The target is a ribosomal protein L7Ae-like protein from Pectinatus, a member of a family that recognizes kink-turns in RNA. Its site for the binder is a helical surface where hydrophobic side chains lie among basic ones.

Target sequence: MLDNKQQRLANLLSMASRANKIISGDFAISKAVAAGGVKLLLVAGDIASSTSLEYREIASKYRIPLIILEIDKHNLGYCIGKNERAAVAVCDEGFAEALKKILE

Starting minibinder, 93 residues: MMEEFEEFLDVALEFLADFNEDPKAKKKDKEEAIRKFLKYMVALEDGKPTKEDGREMISFVLRLQKKFPKGKKKYGKRIEKARKRLEKAIEES

Backbone model:
């Protein structure tokens, strides 16, 4: 069972996804990052080191905040109503601020 | 008041997640709810929720219950218990 902060995280991600403020998928995230609309990258805690490095390099290049989550890729996908997701891009400042505060 | 604010916020989050999925709810009401709730969560996480934040959050959730009878039925007892605790804490602070 998730603790209160993990439940708040899941609810925020679900709401952001339904508001069309979440982008997921490696190609879609790369495209969105290059276009300049991404405010926060969230990476699942159980992905391969090489995949994690790729997201960290993209985040560093474009100066996007990146947080490694404690939840795994299955649960991350589930929070946004999808299959497994290694990462999600948050494209809204309000959601990004709230998510960063919860994960701090 | 911090514990009581957090308790109310947590049950309100569950309520609002279901409200956001309600096809009968107006888009305007969903957007307002999201923005207000984001404000309350930031206030809690910064350790700075005010008495007025608490009062506004309570009033907002009670107003939404009128627009979301399914949510009121599912969460109403938990919301009422948490509301009473938060209102008492506001009065005593």
């Amino acid at each position: 069972m998730l603790d209160n902060k993990q439940q708040r995280l899941a609810n925020l991600l679900s709401m952001a996804s339904r508001a069309n403020k979440i982008i997921s998928g490696d190609f879609a995230i790369s495209k969105a990052v290059a276009a300049g609309g991404v405010k926060l990258l969230l990476v699942a805690g159980d992905i391969a080191s090489s995949t994690s490095l790729e997201y960290r390099e993209i985040a560093s290049k474009y100066r996007i905040p990146l947080i490694i989550l404690e939840i795994d890729k299955h649960n991350l996908g589930y929070c946004i109503g999808k299959n497994e997701r290694a990462a999600v891009a948050v494209c809204d400042e309000g959601f990004a601020e709230a998510l960063k505060k919860i994960l701090e | 008041m911090m514990e009581e604010f957090e308790e109310f916020l947590d049950v309100a989050l569950e309520f609002l997640a279901d409200f956001n999925e309600d096809p009968k709810a107006k888009k305007k009401d969903k957007e307002e709810a999201i923005r207000k709730f984001l404000k309350y969560m930031v206030a809690l996480e910064d350790g700075k929720p005010t008495k007025e934040d608490g009062r506004e959050m309570i009033s907002f959730v009670l107003r939404l219950q009128k627009k979301f009878p399914k949510g009121k039925k599912k969460y109403g007892k938990r919301i009422e218990k948490a509301r009473k605790r938060l209102e008492k804490a506001i009065e005593e602070s």

Binder helix 1 lies against target N4, R8, N11 and R18. Helix 2 also reaches target R8, and covers target L12 and a stretch from G94 to I102. Below, target residues are marked as such, and all others belong to the binder. All structures and outcomes come from computation, and none has been measured in the laboratory. Each variant is compared with the parent sequence, meaning the best design up to that point.

The first variant, D46W, is predicted to bind worse. D46, on helix 2, forms a salt bridge with target K101. Tryptophan removes the negative charge and adds a large ring, either of which could account for the loss. The variant cannot be placed reliably on the target, so its contacts are unknown, and D46 stays.

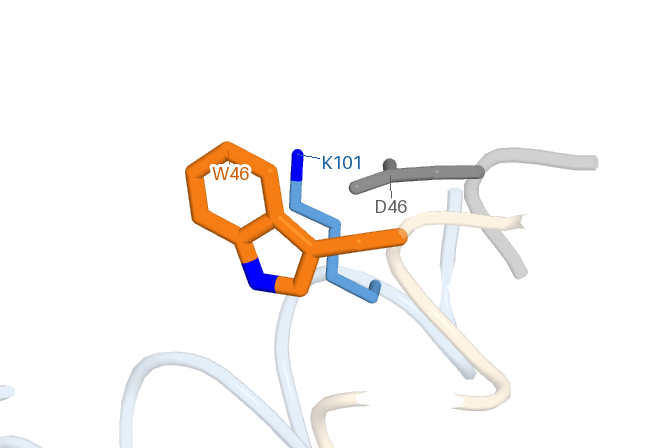
D46W beside target K101, with the old side chain in gray, the new one in orange and target residues in blue. Throughout, dashed lines are the polar contacts of just the one model drawn; the text counts only contacts that most of the models share.

With L38I, predicted affinity decreases. L38, on helix 2, rests against target G94 and F95, and the variant has no dependable bound model. Isoleucine is the same size as leucine but branches next to the backbone, so this patch probably selects for shape as well as hydrophobicity. Leucine is kept.

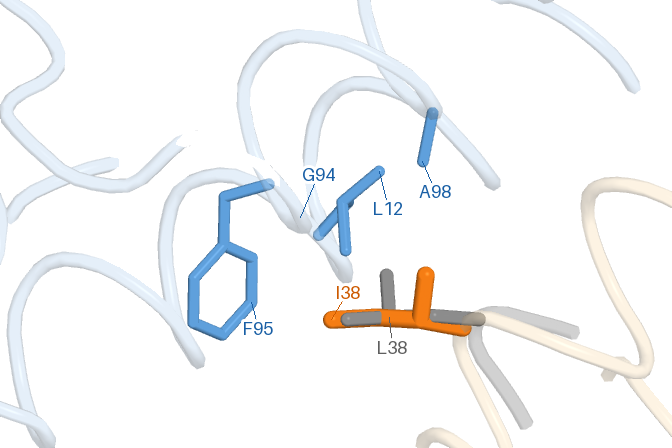
L38I with target L12, G94, F95 and A98.

P23K leaves predicted affinity about the same. The position lies in a loop, and neither proline nor lysine makes lasting contact with the target, which is consistent with the lack of effect. The parent sequence is unchanged.

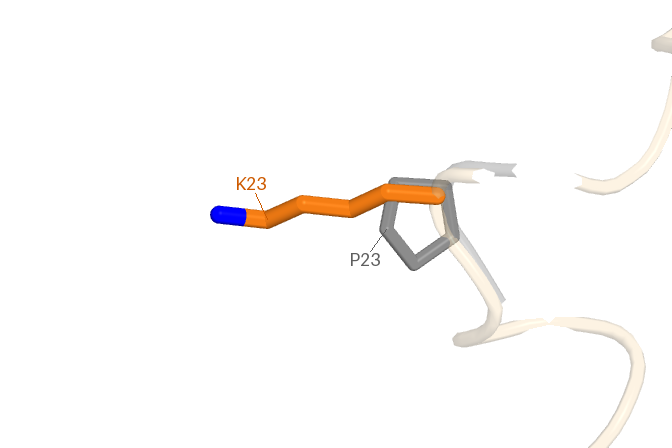
P23K, with no target residue near enough to be drawn.

The combination F5Y+E21A+F68H is expected to bind about as well as the parent sequence. Positions 5, on helix 1, and 68, in a loop, have no consistent target contact before or after. On helix 1, A21 still lies against target R18 but gives up the salt bridge that E21 makes. That charge pair seems dispensable here, although the other mutations could mask a cost. None is carried forward.

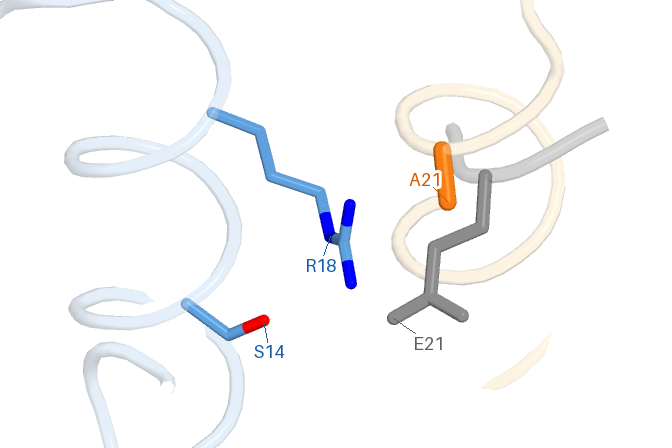
E21A with target S14 and R18.

E14H also makes little difference to predicted binding. On helix 1, E14 only grazes target N11, and histidine grazes target N11 and R18. Elsewhere, V42 gains contact with target K101. Position 14 appears too peripheral for this exchange to matter, and glutamate stays.

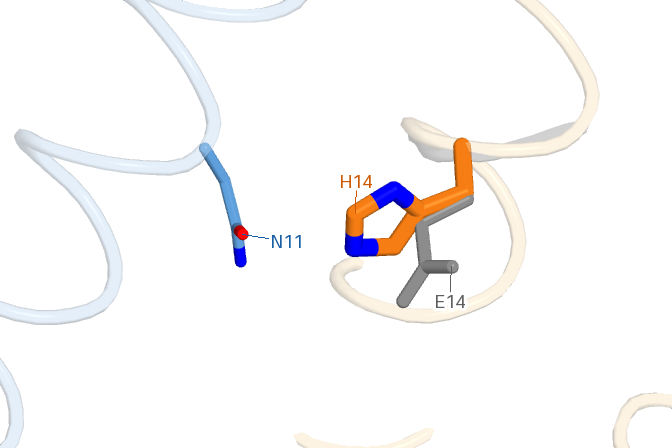
E14H near target N11, with the old binder laid onto the new pose.

The F37G variant is expected to be a weaker binder. F37, on helix 2, only brushes target M15, and no reliable complex emerges for the variant, so the contacts explain little. Glycine has no side chain and favors helices poorly, which may unsettle helix 2. The mutation is dropped.

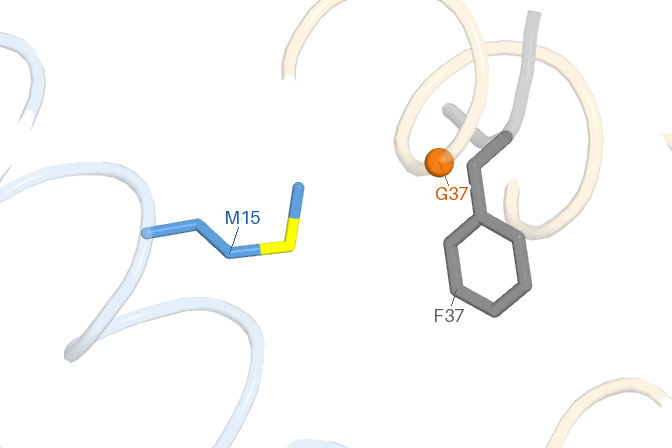
F37G beside target M15.

The L44F variant is predicted to bind better. At this helix 2 position, leucine and phenylalanine both make only glancing contact with target R8, so the contacts do not explain the gain. An aromatic ring can interact favorably with arginine, or it might improve the binder's own packing. L44F enters the parent sequence.

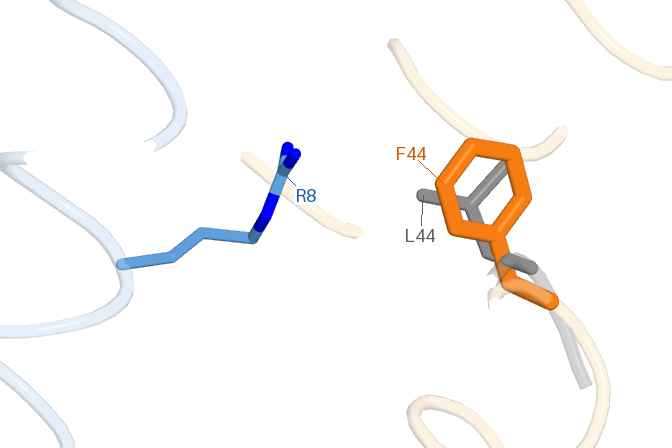
L44F beside target R8.

On this background, D10N leaves predicted affinity essentially unchanged. D10, on helix 1, forms a salt bridge with target R8. Asparagine instead lies against target Q7 and R8 and makes a backbone hydrogen bond to target N11. E6 also gains packing with target N4 and R8, and A17 with target R18. These contacts may offset the lost charge pair. The variant is not adopted.

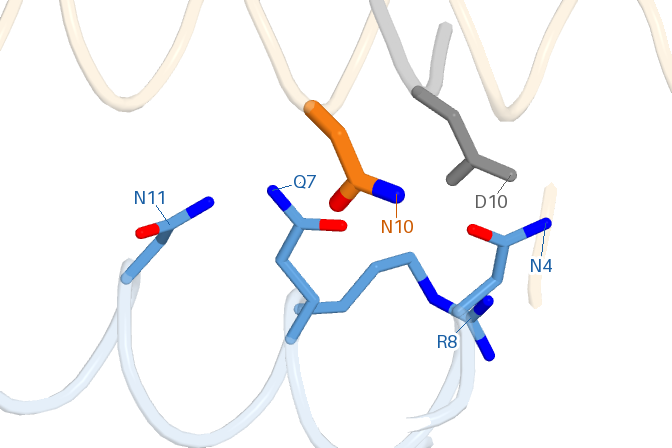
D10N among target N4, Q7, R8 and N11.

D46W, now in the presence of F44, is predicted to bind far worse. D46 both lies against target K101 and pairs with its charge, whereas the tryptophan variant again finds no convincing placement. Losses on both backgrounds suggest that a small acidic residue suits this lysine much better than a bulky neutral one. D46 remains.

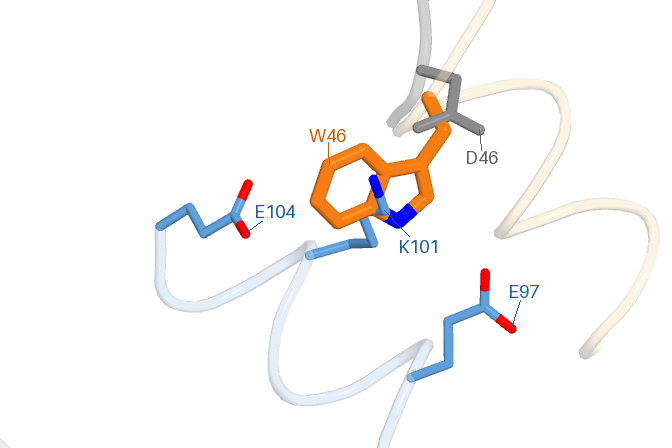
D46W with target E97, K101 and E104, the variant laid onto the earlier design's pose.

With V42N, predicted affinity decreases sharply. V42, on helix 2, sits against target E97 and A98, and the variant's binding mode is uncertain. A plausible reason for the loss is that an amide needs hydrogen-bond partners, which the methyl group of target A98 cannot supply. Valine is retained.

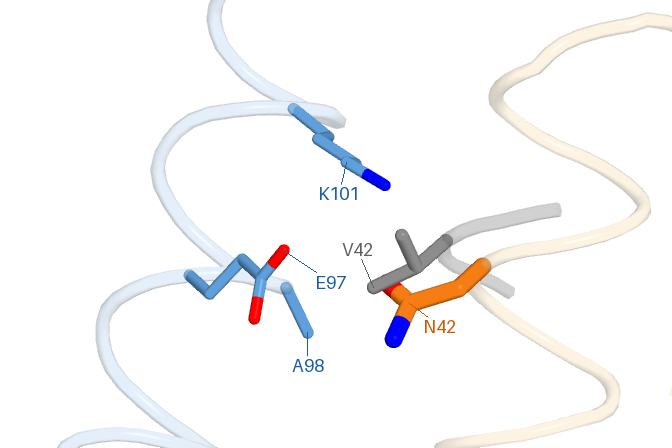
V42N with target E97, A98 and K101.

L13F is expected to give a weaker binder. From helix 1, L13 fits among target R8, N11 and M15. No trustworthy pose shows where the phenylalanine goes, but its larger, rigid ring may fit that space poorly. The parent sequence keeps leucine.

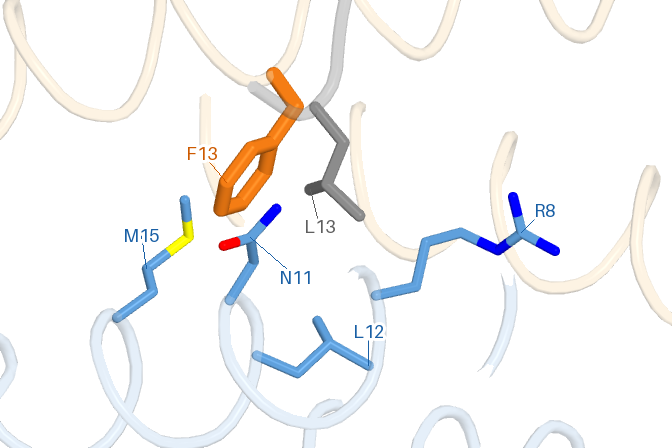
L13F among target R8, N11, L12 and M15.

With N20M, predicted affinity increases greatly. N20, on helix 1, scarcely reaches target M15 and R18, while methionine settles against both and against target A19. Its long, flexible, nonpolar chain probably suits a surface made of methionine, alanine and the aliphatic part of arginine. Along the same helix, E6 gains packing with target R8, L13 with target L12, and A17 with target M15. N20M joins L44F in the parent sequence.

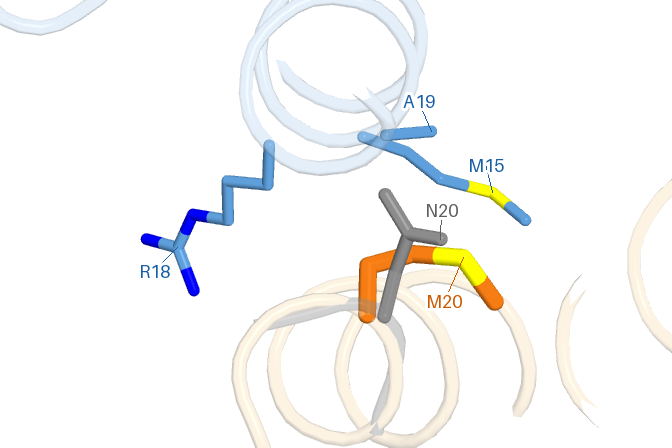
N20M with target M15, R18 and A19, the old binder laid onto the new pose.

D10N+E21G+F37A is predicted to bind about as well as this parent sequence. N10 trades the salt bridge with target R8 for a hydrogen bond to target N4. G21 loses most of the contact with target R18, and A37 still meets target M15. Elsewhere, E6 gains contact with target N4, L9 with target R8, and M41 with target I102, while L13 leaves target L12 and M15, and A17 leaves target M15. Gains and losses may cancel, and the set is not kept.

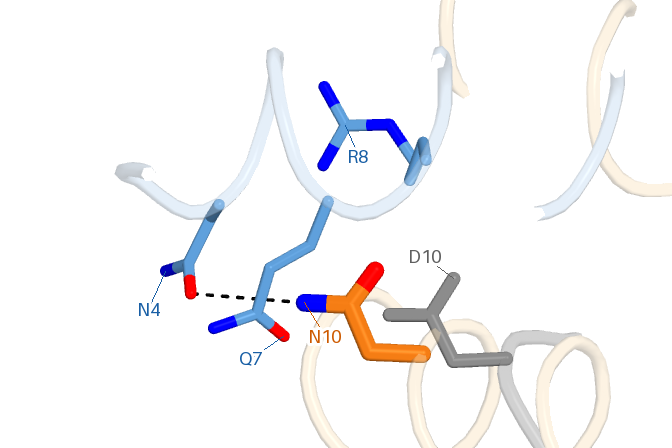
D10N with target N4, Q7 and R8.

D10N+F37A+M41V is expected to be a stronger binder. N10 again bonds to target N4, and A37 meets target M15. On helix 2, M41 lies against target R8, whereas V41 contacts target L12 and I102, hydrophobic partners well matched to valine. E21 gains a salt bridge with target R18, and E6, L9, L13 and A17 change contacts as in the preceding variant.

That comparison makes M41V a candidate for the gain, but this variant also retains E21, so no single mutation can take the credit. All three enter the parent sequence. Since alanine is tolerated at position 37 in both combinations, the F37G result may reflect glycine itself more than the missing ring, though the backgrounds differ.

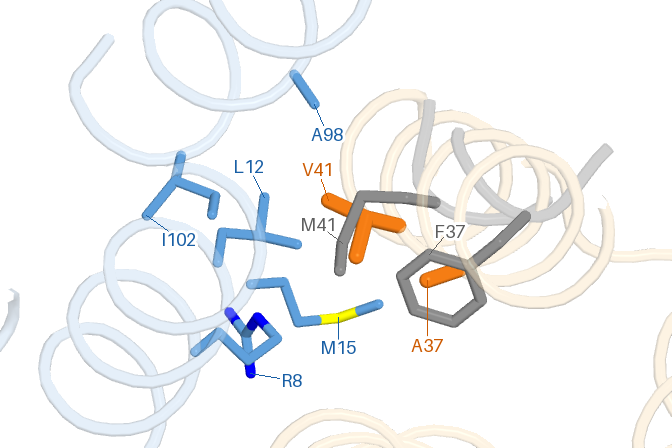
M41V and F37A with target R8, L12, M15, A98 and I102.

Predicted affinity decreases with L13H. Leucine contacts target R8 and N11, while histidine contacts target N11 and M15. Backbone hydrogen bonds appear from N10 to target N11 and from A17 to target R18, and D18 forms a salt bridge with that arginine. However, L9 loses target R8, L16 loses target M15, and N10 loses its bond to target N4. The new polar contacts apparently do not repay these losses. Together with L13F, this suggests that leucine fits here better than a ring, and L13 stays.

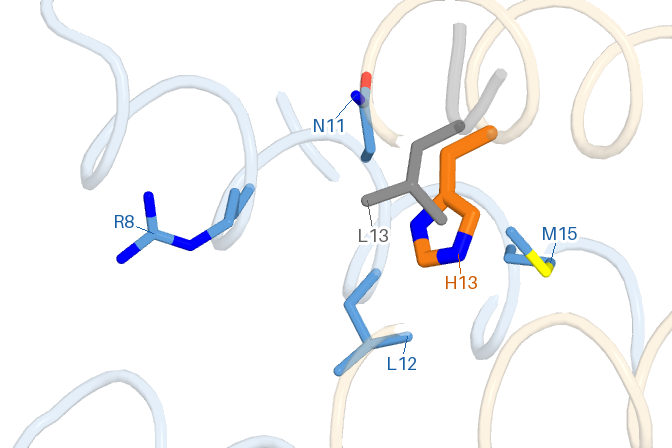
L13H among target R8, N11, L12 and M15.

The reversion M20N is predicted to bind worse. Close packing with target M15, R18 and A19 gives way to faint contact with target M15 and R18. L16 also loses target M15, although I34 gains it. The exchange has now been made in both directions, supporting the inference that nonpolar reach matters at position 20. Methionine is kept.

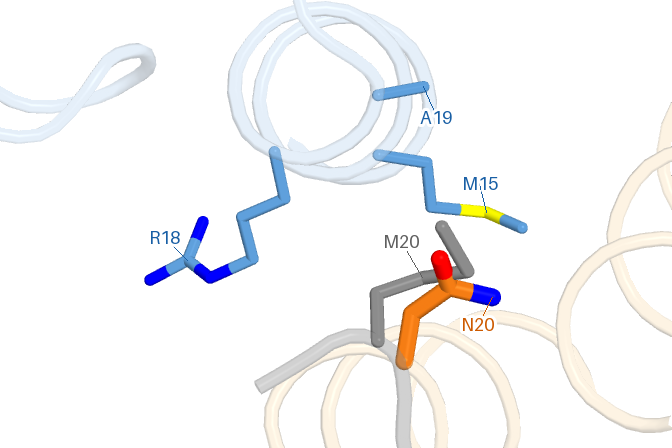
M20N with target M15, R18 and A19.

The best design overall carries D10N+N20M+F37A+M41V+L44F. It is predicted to bind far better than the starting design, and its interface is modelled with confidence.

Final sequence: MMEEFEEFLNVALEFLADFMEDPKAKKKDKEEAIRKALKYVVAFEDGKPTKEDGREMISFVLRLQKKFPKGKKKYGKRIEKARKRLEKAIEES

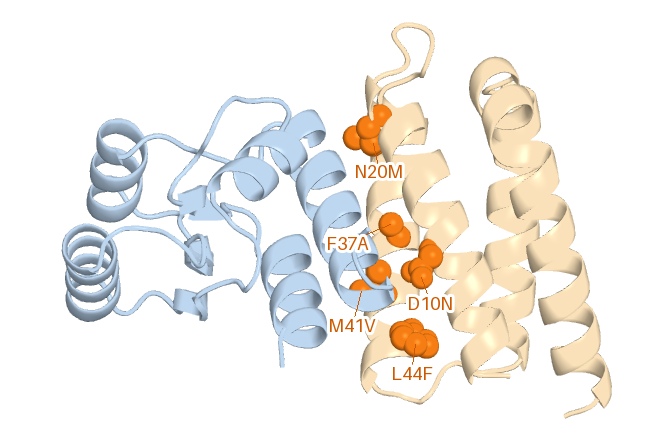
The whole final complex, with the target in pale blue, the binder in pale orange and side chains that differ from the start as orange spheres.

Against this target, the predictions favor a hydrophobic center with carefully matched shapes. On helix 1, that means methionine at 20 for target M15, R18 and A19, and leucine at 13 for target R8 and N11. On helix 2, it means leucine at 38 for target L12, G94 and F95, valine at 42 for target A98, and phenylalanine at 44, which rests against target R8 in the final model. Valine at 41, facing target L12 and I102, is favored as part of a set with N10 and A37.

Around this center, acidic residues meet the target's basic ones: E6 and E45 pair with target R8, E21 with target R18, and D46 with target K101. The charges at 10 and 21 appear negotiable, while E6 and E45 are never varied. The predictions argue against tryptophan at 46, asparagine at 20 or 42, phenylalanine or histidine at 13, isoleucine at 38 and glycine at 37.